The target was a FeoA family protein from Bacillaceae, one of a group of small proteins associated with bacterial ferrous iron uptake.

Target sequence: MQLYQCKGSTKCIIKKLPKACILQSLGICEGLNISVYSKAPFGGPVLIQAGRRKVALGKEVANNIMVEVV

The binder was a nanobody that began as: QVQLQESGGGLVQTGGSLRLSCKASGRTFSSYEVAWSRQAPGKQREFVASISSSGRSTYYSGSVKGRFTVSRDNAKETVYLQMNDLKPEDSAVYYCAAYLPIFVLDDDDDLAYWGRGTQVTVSS

A model of the two together, with the target as the first chain:
């Protein structure tokens, strides 16, 4: 499913994502376990925990990241 | 910092049209995704429309789809909301918000920058 469609307090595994230098530099890659904390309201970014970092991903980026809920 | 200012609100009759503008200063607006929301008296704020930083992707709530169009002019650092076929239920304060597509939260960083809002009133 698309990451943007995940509800808050969801744990998931990244299955597919765009190849972008900034995502790689943050350690965001296939197979990473992440937690979705929340989504900013009104079309705002999704907030995730990726390793030690809290990262906000905008709607377009999160729509292009595919995850599997665990 | 990004500072946002909405404009173009006003009084219009049912079936009329208005174009709202969201103008930014202080930083390059073209790097930001922009979302429009609205709040009517006594109701919760709701999503209206959004546009990606490049302008290639747009999203609409079901209540406005087909009547509203979001667009941007990055040379003017402005995002627009064209509102056609307006109805009394569209009456609200309209807000724009801007946020980066990928952003690491280090401390007290905000998820979005908000404008102060512009009033739209649709008379029957």
């Amino acid at each position: 499913m698309q990451l943007y469609q995940c509800k808050g307090s969801t744990k998931c595994i990244i299955k597919k994502l765009p190849k972008a230098c900034i995502l790689q530099s943050l350690g965001i890659c296939e197979g990473l376990n992440i937690s979705v904390y929340s989504k900013a309201p009104f079309g705002g970014p999704v907030l995730i925990q990726a390793g030690r970092r809290k990262v906000a991903l905008g709607k377009e980026v999160a729509n292009n990241i595919m995850v599997e809920v665990v | 910092q990004v500072q946002l200012q909405e404009s173009g609100g006003g009084l219009v009759q049912t079936g009329g049209s208005l174009r709202l503008s969201c103008k930014a200063s202080g930083r390059t607006f073209s790097s930001y995704e922009v979302a429009w929301s609205r709040q009517a008296p006594g109701k919760q704020r709701e999503f209206v429309a959004s546009i990606s930083s490049s302008g290639r992707s747009t999203y609409y709530s079901g209540s406005v789809k087909g009547r509203f169009t979001v667009s941007r002019d990055n040379a003017k650092e402005t995002v627009y909301l064209q509102m056609n076929d307006l109805k009394p239920e569209d009456s609200a304060v309209y807000y724009c918000a801007a946020y980066l597509p990928i952003f690491v939260l280090d401390d007290d960083d905000d998820l979005a920058y908000w404008g102060r809002g512009t009033q739209v009133t649709v008379s029957s």

The target's site combined helical residues (Ile22, Leu23, Leu26 and Lys59 to Val61), strand residues including Pro45, Leu47 and Arg53 to Leu57, and loop residues Phe42, Gly43 and Gly58. Both chains are numbered sequentially, without an antibody numbering scheme. All structures and binding effects described here were computed, not measured. Each design made replacements in the binder and was compared with the parent sequence, meaning the best one so far.

## Design 1: position 59

Tyr59Ile, in CDR2, made predicted binding weaker. The tyrosine had rested against the target's Lys59, whereas the variant could not be placed reliably on the target. A shorter, branched side chain may have lacked the reach to cover the lysine's hydrocarbon stem.

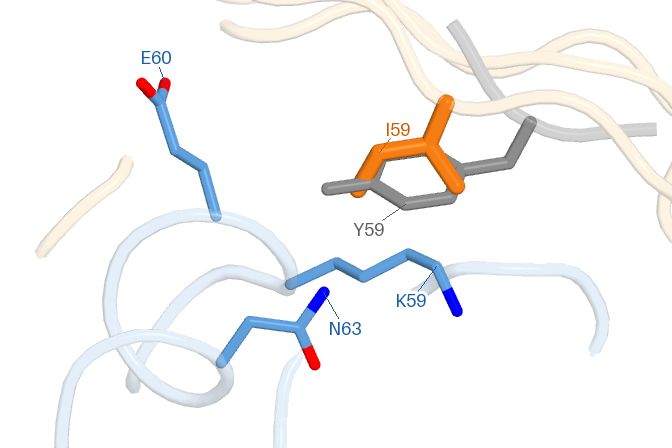
Tyr59Ile is shown near target Lys59, Glu60 and Asn63, with the old side chain gray, the new one orange and target residues blue. Here and below, any dashes link polar atoms that lie close in one sampled model; the text goes by what most predictions agree on, which may be fewer bonds.

## Design 2: positions 102 and 103

With Ile102Trp and Phe103Tyr in CDR3, predicted affinity fell. Ile102 had nestled among the target's Ile22, Leu23, Leu57 and Val61, while the backbone of Phe103 hydrogen-bonded to that of target Ala56. No dependable complex emerged. Tryptophan may have been too bulky for this hydrophobic patch, although the two replacements were not separated.

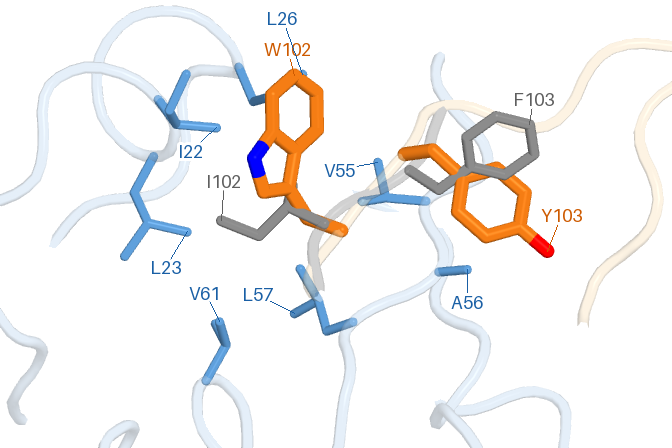
Ile102Trp and Phe103Tyr are shown with target Ile22, Leu23, Ala56, Leu57 and Val61.

## Design 3: position 99

Tyr99Trp, in CDR3, left predicted binding about the same. Both rings lay against the target's Gly43, Gly44 and Pro45, but tryptophan lacked tyrosine's hydrogen bond to the Gly43 backbone. Glycines leave the main chain exposed to a flat ring, and that contact may have mattered more than the bond.

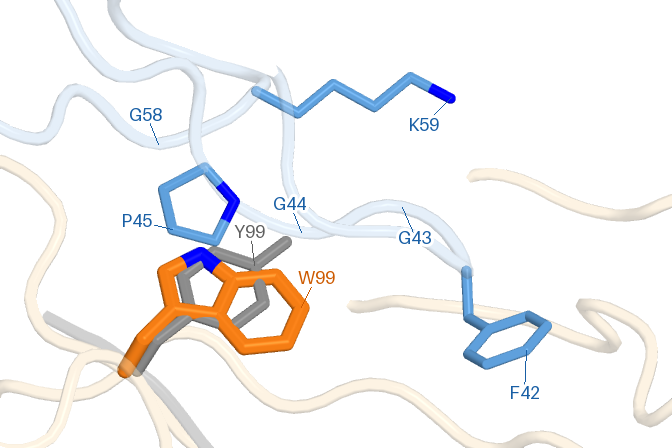
Tyr99Trp is shown beside target Gly43, Gly44 and Pro45.

## Design 4: positions 59 and 105

The design carrying Tyr59Ile and the CDR3 replacement Leu105Ser was predicted to bind worse. Leu105 had touched the target's Leu47 and Lys54 and formed a backbone hydrogen bond with the latter. Serine offered little nonpolar surface, and the variant's placement was uncertain. Tyr59Ile had produced that result alone, however, so serine's share was unknown.

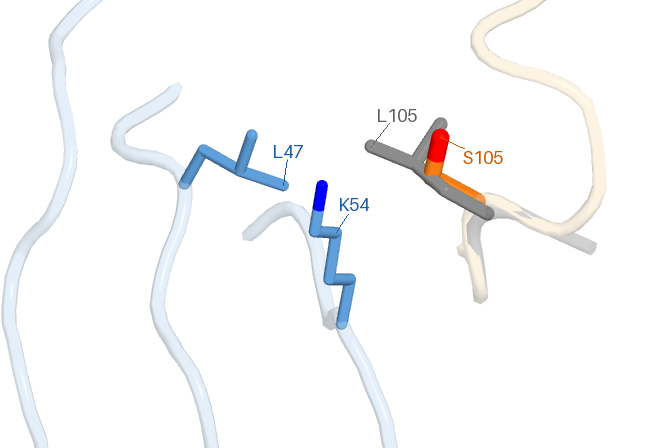
Leu105Ser is shown beside target Leu47 and Lys54.

## Design 5: position 57

Ser57Thr, in CDR2, made no appreciable difference to predicted affinity. Serine had only grazed the target's Glu60, whereas threonine hydrogen-bonded to it. Such a bond competes with water, which may explain why it brought no clear gain.

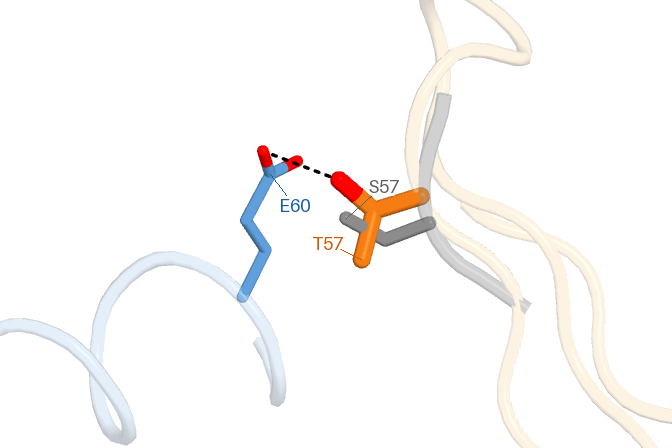
Ser57Thr is shown next to target Glu60.

## Design 6: positions 35, 59 and 105

Predicted binding held steady with Ala35Val in CDR1, Tyr59Arg and Leu105Tyr. Valine, like alanine, scarcely reached the target's Phe42, and Tyr105 preserved the leucine's contacts. Arg59 put a positive charge near target Lys59, and the framework lost contacts from Ser37 to target Phe42 and from Phe47 to target Gly43. These apparent drawbacks did not explain the neutral outcome, though arginine, unlike isoleucine, at least kept a long side chain at position 59.

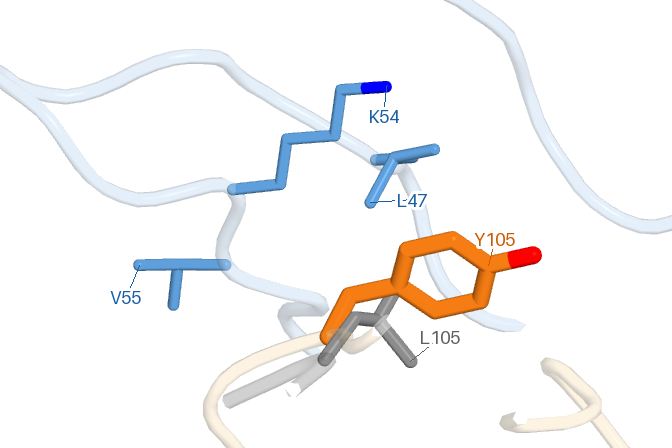
Leu105Tyr is shown with target Leu47, Lys54 and Val55.

## Design 7: positions 101 to 103

Pro101Tyr, Ile102Gly and Phe103Val together lowered predicted affinity. In the parent sequence, this CDR3 stretch made backbone hydrogen bonds to the target's Gly58 and Ala56, on either side of Ile102. The variant had no trustworthy binding arrangement. Glycine would have vacated the hydrophobic patch and loosened the loop, a plausible cause that was not isolated.

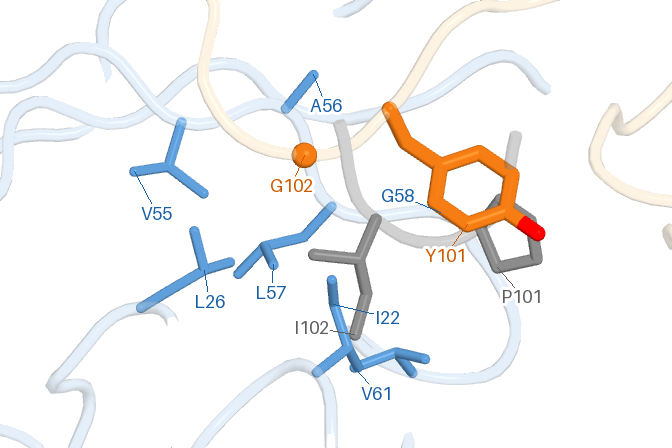
Ile102Gly and Pro101Tyr are shown with target Ile22, Leu57, Gly58 and Val61.

## Design 8: position 111

After Leu111Val in CDR3, predicted binding was essentially unchanged. Leucine had brushed the target's Ala40, Pro45 and Ala56, while valine settled against Pro45 and Leu47. The binder's Tyr99 meanwhile lost its packing against target Gly43, perhaps cancelling the gain.

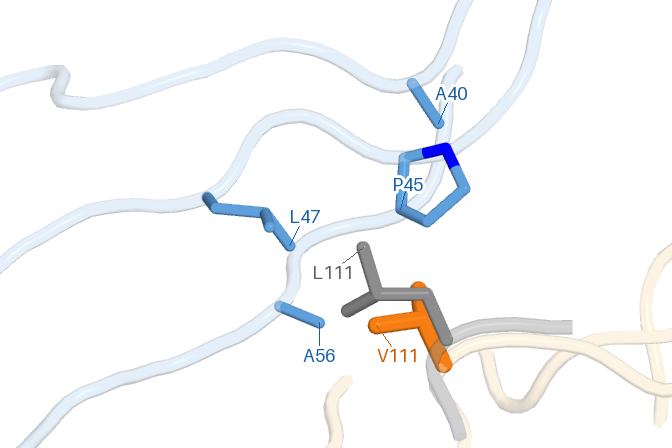
Leu111Val is shown among target Ala40, Pro45, Leu47 and Ala56.

## Design 9: position 99

Tyr99Phe was predicted to bind about as well as the parent sequence. Without the hydroxyl, the ring lost both its hydrogen bond and its packing with the target's Gly43 but remained against Gly44 and Pro45. As with tryptophan, the hydrogen bond appeared dispensable.

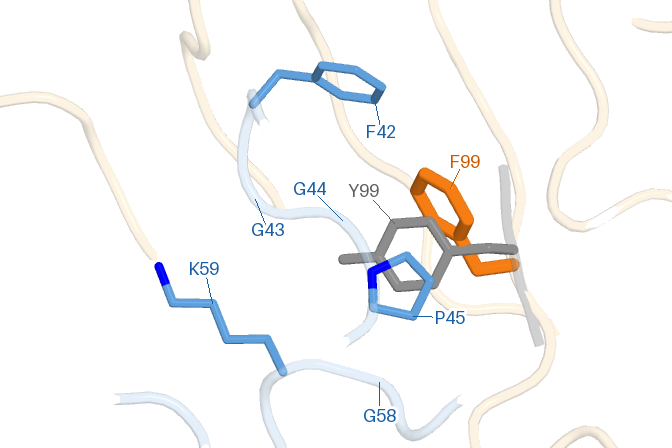
Tyr99Phe is shown beside target Gly43, Gly44 and Pro45.

## Design 10: positions 99, 102 and 103

Combining Tyr99Ile, Ile102Tyr and Phe103Leu weakened predicted binding. The modelled complex was too uncertain for new contacts to be assigned. The design removed the ring lying over the target's Gly44 and Pro45 and introduced one where Ile102 had fitted among aliphatic side chains. Either change could have been costly, as could the replacement at 103.

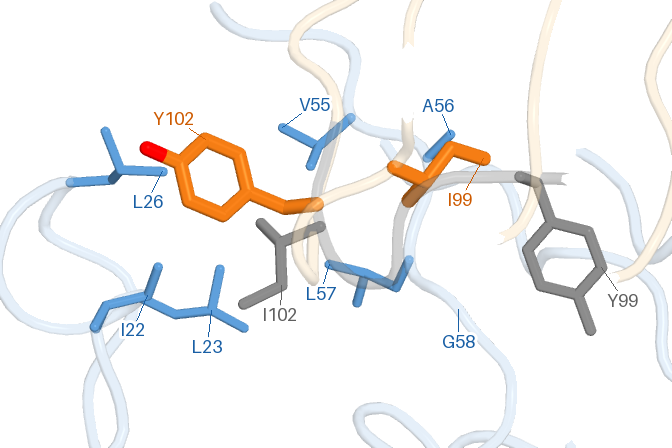
Ile102Tyr and Tyr99Ile are shown with target Ile22, Leu23, Leu57 and Gly58.

## Design 11: positions 33 and 101

Predicted affinity dropped with Glu33Tyr in CDR1 and Pro101Val. Glu33 had contacted the target's Gly58 and hydrogen-bonded to the Lys59 backbone, while Pro101 made a backbone bond to Gly58. The variant found no convincing position, despite removing a negative charge near target Glu60. Glutamate's hydrogen bond may have outweighed that repulsion, but the valine could also have been responsible.

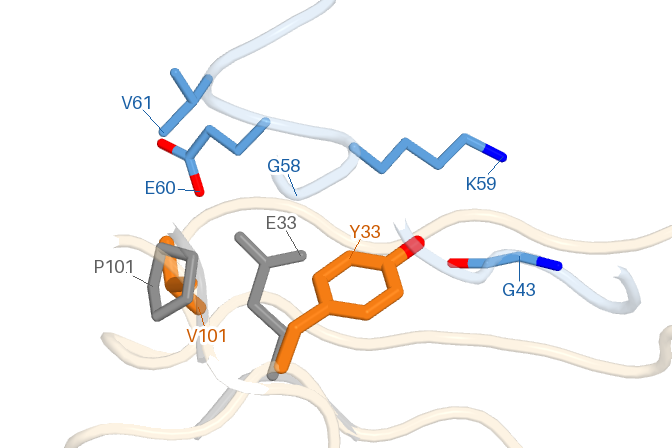
Glu33Tyr and Pro101Val, laid onto the earlier design's pose, are shown with target Gly58, Lys59 and Glu60.

## Design 12: position 105

Leu105Ile had little effect on predicted binding. Isoleucine kept the contacts with the target's Leu47 and Lys54, including the backbone hydrogen bond, and also reached Val55 and Ala56. Touching more of the strand was apparently not enough, so the starting nanobody remained the parent sequence.

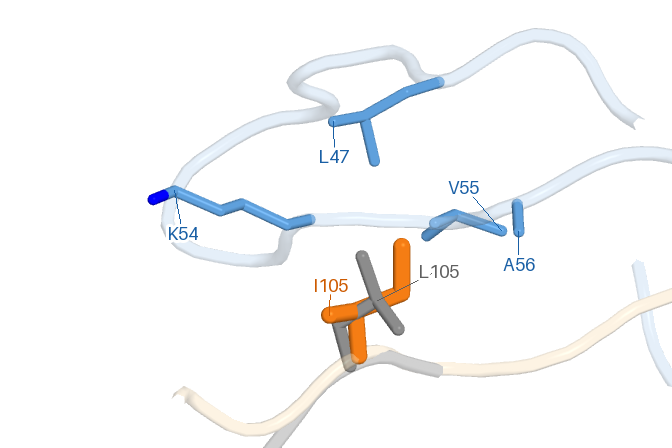
Leu105Ile is shown along target Leu47, Lys54, Val55 and Ala56.

## Design 13: positions 59 and 103

With Tyr59Trp and Phe103Gln, predicted binding was much stronger. Tryptophan spanned the target's Lys59 and Glu60, where tyrosine had covered only Lys59. The binder's Ser52 also came against Glu60, and Glu33 gained a hydrogen bond to its backbone. Gln103 kept the bond to target Ala56, which required no particular side chain. The larger ring offered a likely explanation, but glutamine may have contributed, and both were carried into the new parent sequence.

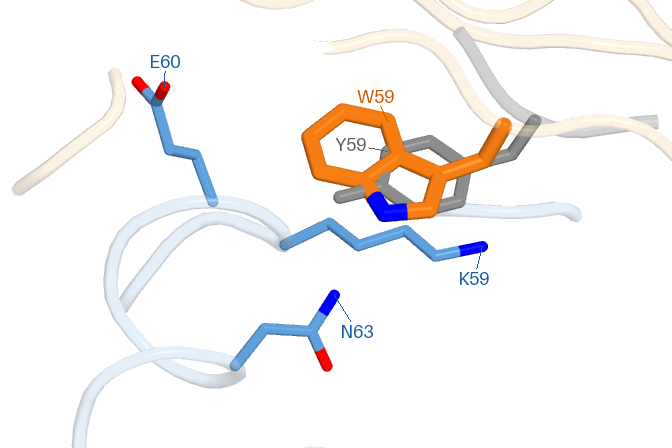
Tyr59Trp is shown with target Lys59, Glu60 and Asn63.

## Design 14: position 111

Predicted affinity rose with Leu111Pro. In the current parent sequence, leucine lay against the target's Leu47, and proline met Pro45 instead. The binder's Glu33 lost its bond to the target's Glu60 backbone. Since valine had also reached Pro45 without benefit, albeit in an earlier background, proline may have helped by stiffening CDR3. This design became the parent sequence.

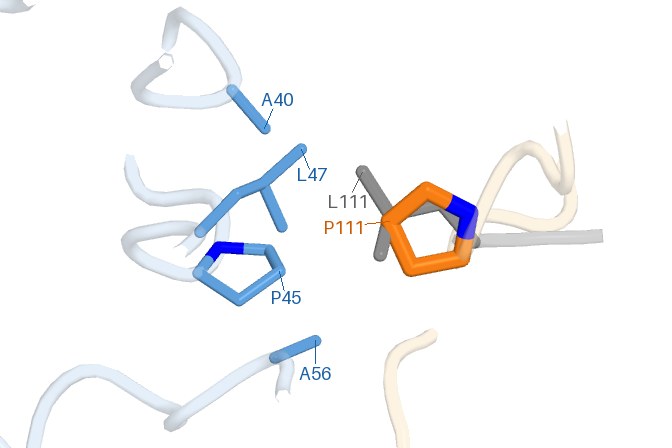
Leu111Pro is shown among target Ala40, Pro45, Leu47 and Ala56.

## Design 15: position 101

Pro101Tyr on its own was predicted to bind far worse. Tyrosine retained the backbone hydrogen bond to the target's Gly58 and added contact with Val61, but the binder's Leu105 lost touch with target Leu47. The loop may have shifted, although these modest changes did not account for so large a fall.

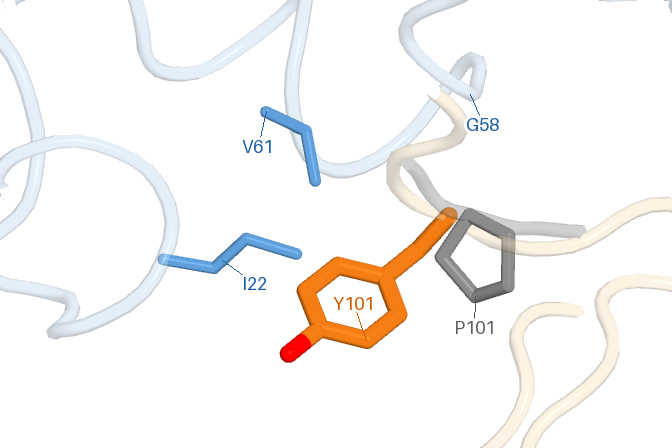
Pro101Tyr is shown near target Ile22, Gly58 and Val61.

## Design 16: positions 99, 101 and 112

Tyr99Trp, Pro101Tyr and Ala112Leu, all in CDR3, together strengthened predicted binding. Tyrosine 99 had by then been touching only the target's Gly44 and Pro45, and tryptophan extended this to Gly43. Tyr101 again bonded to Gly58 and met Val61. Leu112 reached target Ala40 and Pro45, where alanine had made no lasting contact. The binder's Glu33 regained its bond to the Glu60 backbone, and its Trp114 gained contact with target Phe42.

Pro101Tyr had been harmful alone, and Tyr99Trp neutral in the starting nanobody. Leu112 may therefore have supplied the gain, or the replacements may have worked cooperatively. All three were kept.

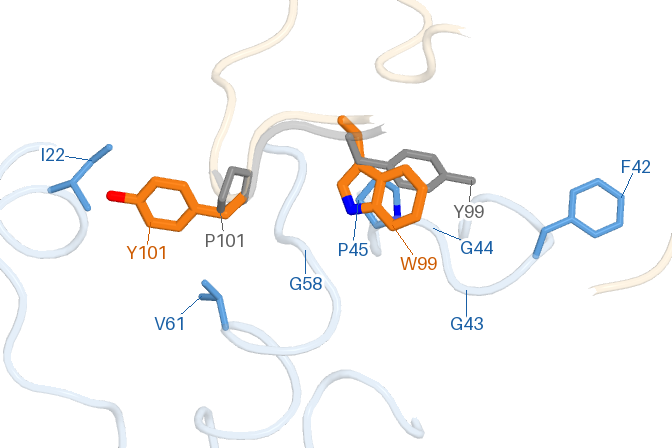
Tyr99Trp and Pro101Tyr are shown with target Gly43, Gly44, Pro45, Gly58 and Val61.

## The final design

Design 16 was the best overall, with a confidently modelled interface and far stronger predicted binding than the start. It carried Tyr59Trp, Tyr99Trp, Pro101Tyr, Phe103Gln, Leu111Pro and Ala112Leu.

Final sequence: QVQLQESGGGLVQTGGSLRLSCKASGRTFSSYEVAWSRQAPGKQREFVASISSSGRSTWYSGSVKGRFTVSRDNAKETVYLQMNDLKPEDSAVYYCAAWLYIQVLDDDDDPLYWGRGTQVTVSS

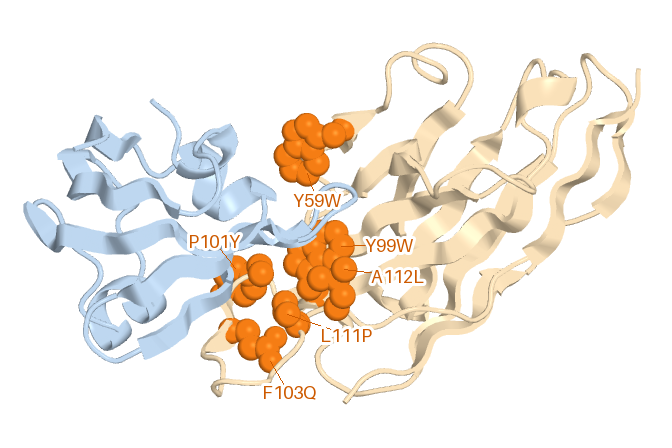
The whole final complex is shown with the target pale blue, the binder pale orange and side chains that differ from the start as orange spheres.

The predictions favored a CDR3 whose backbone at 101, 103 and 105 paired with the target's Gly58, Ala56 and Lys54. Ile102 filled the neighboring hydrophobic patch, Val104 covered target Leu26, and Asp107 formed a salt bridge with target Lys54. Position 105 accepted leucine, isoleucine or tyrosine, while 103 could be polar.

Around the target's Lys59 and Glu60, the favored binder residues were a broad ring at 59 and a hydrogen-bonding Glu33. Around target Pro45, they were an aromatic at 99, proline at 111 and, in combination, leucine at 112. Framework residues Ser37, Arg45, Phe47 and Trp114 enclosed target Phe42.

The predictions argued against isoleucine at 59 and against tyrosine at 101 without its accompanying replacements. They also discouraged glycine or aromatics at 102 and the pairing of Tyr33 with Val101, though these were seen only in combined changes.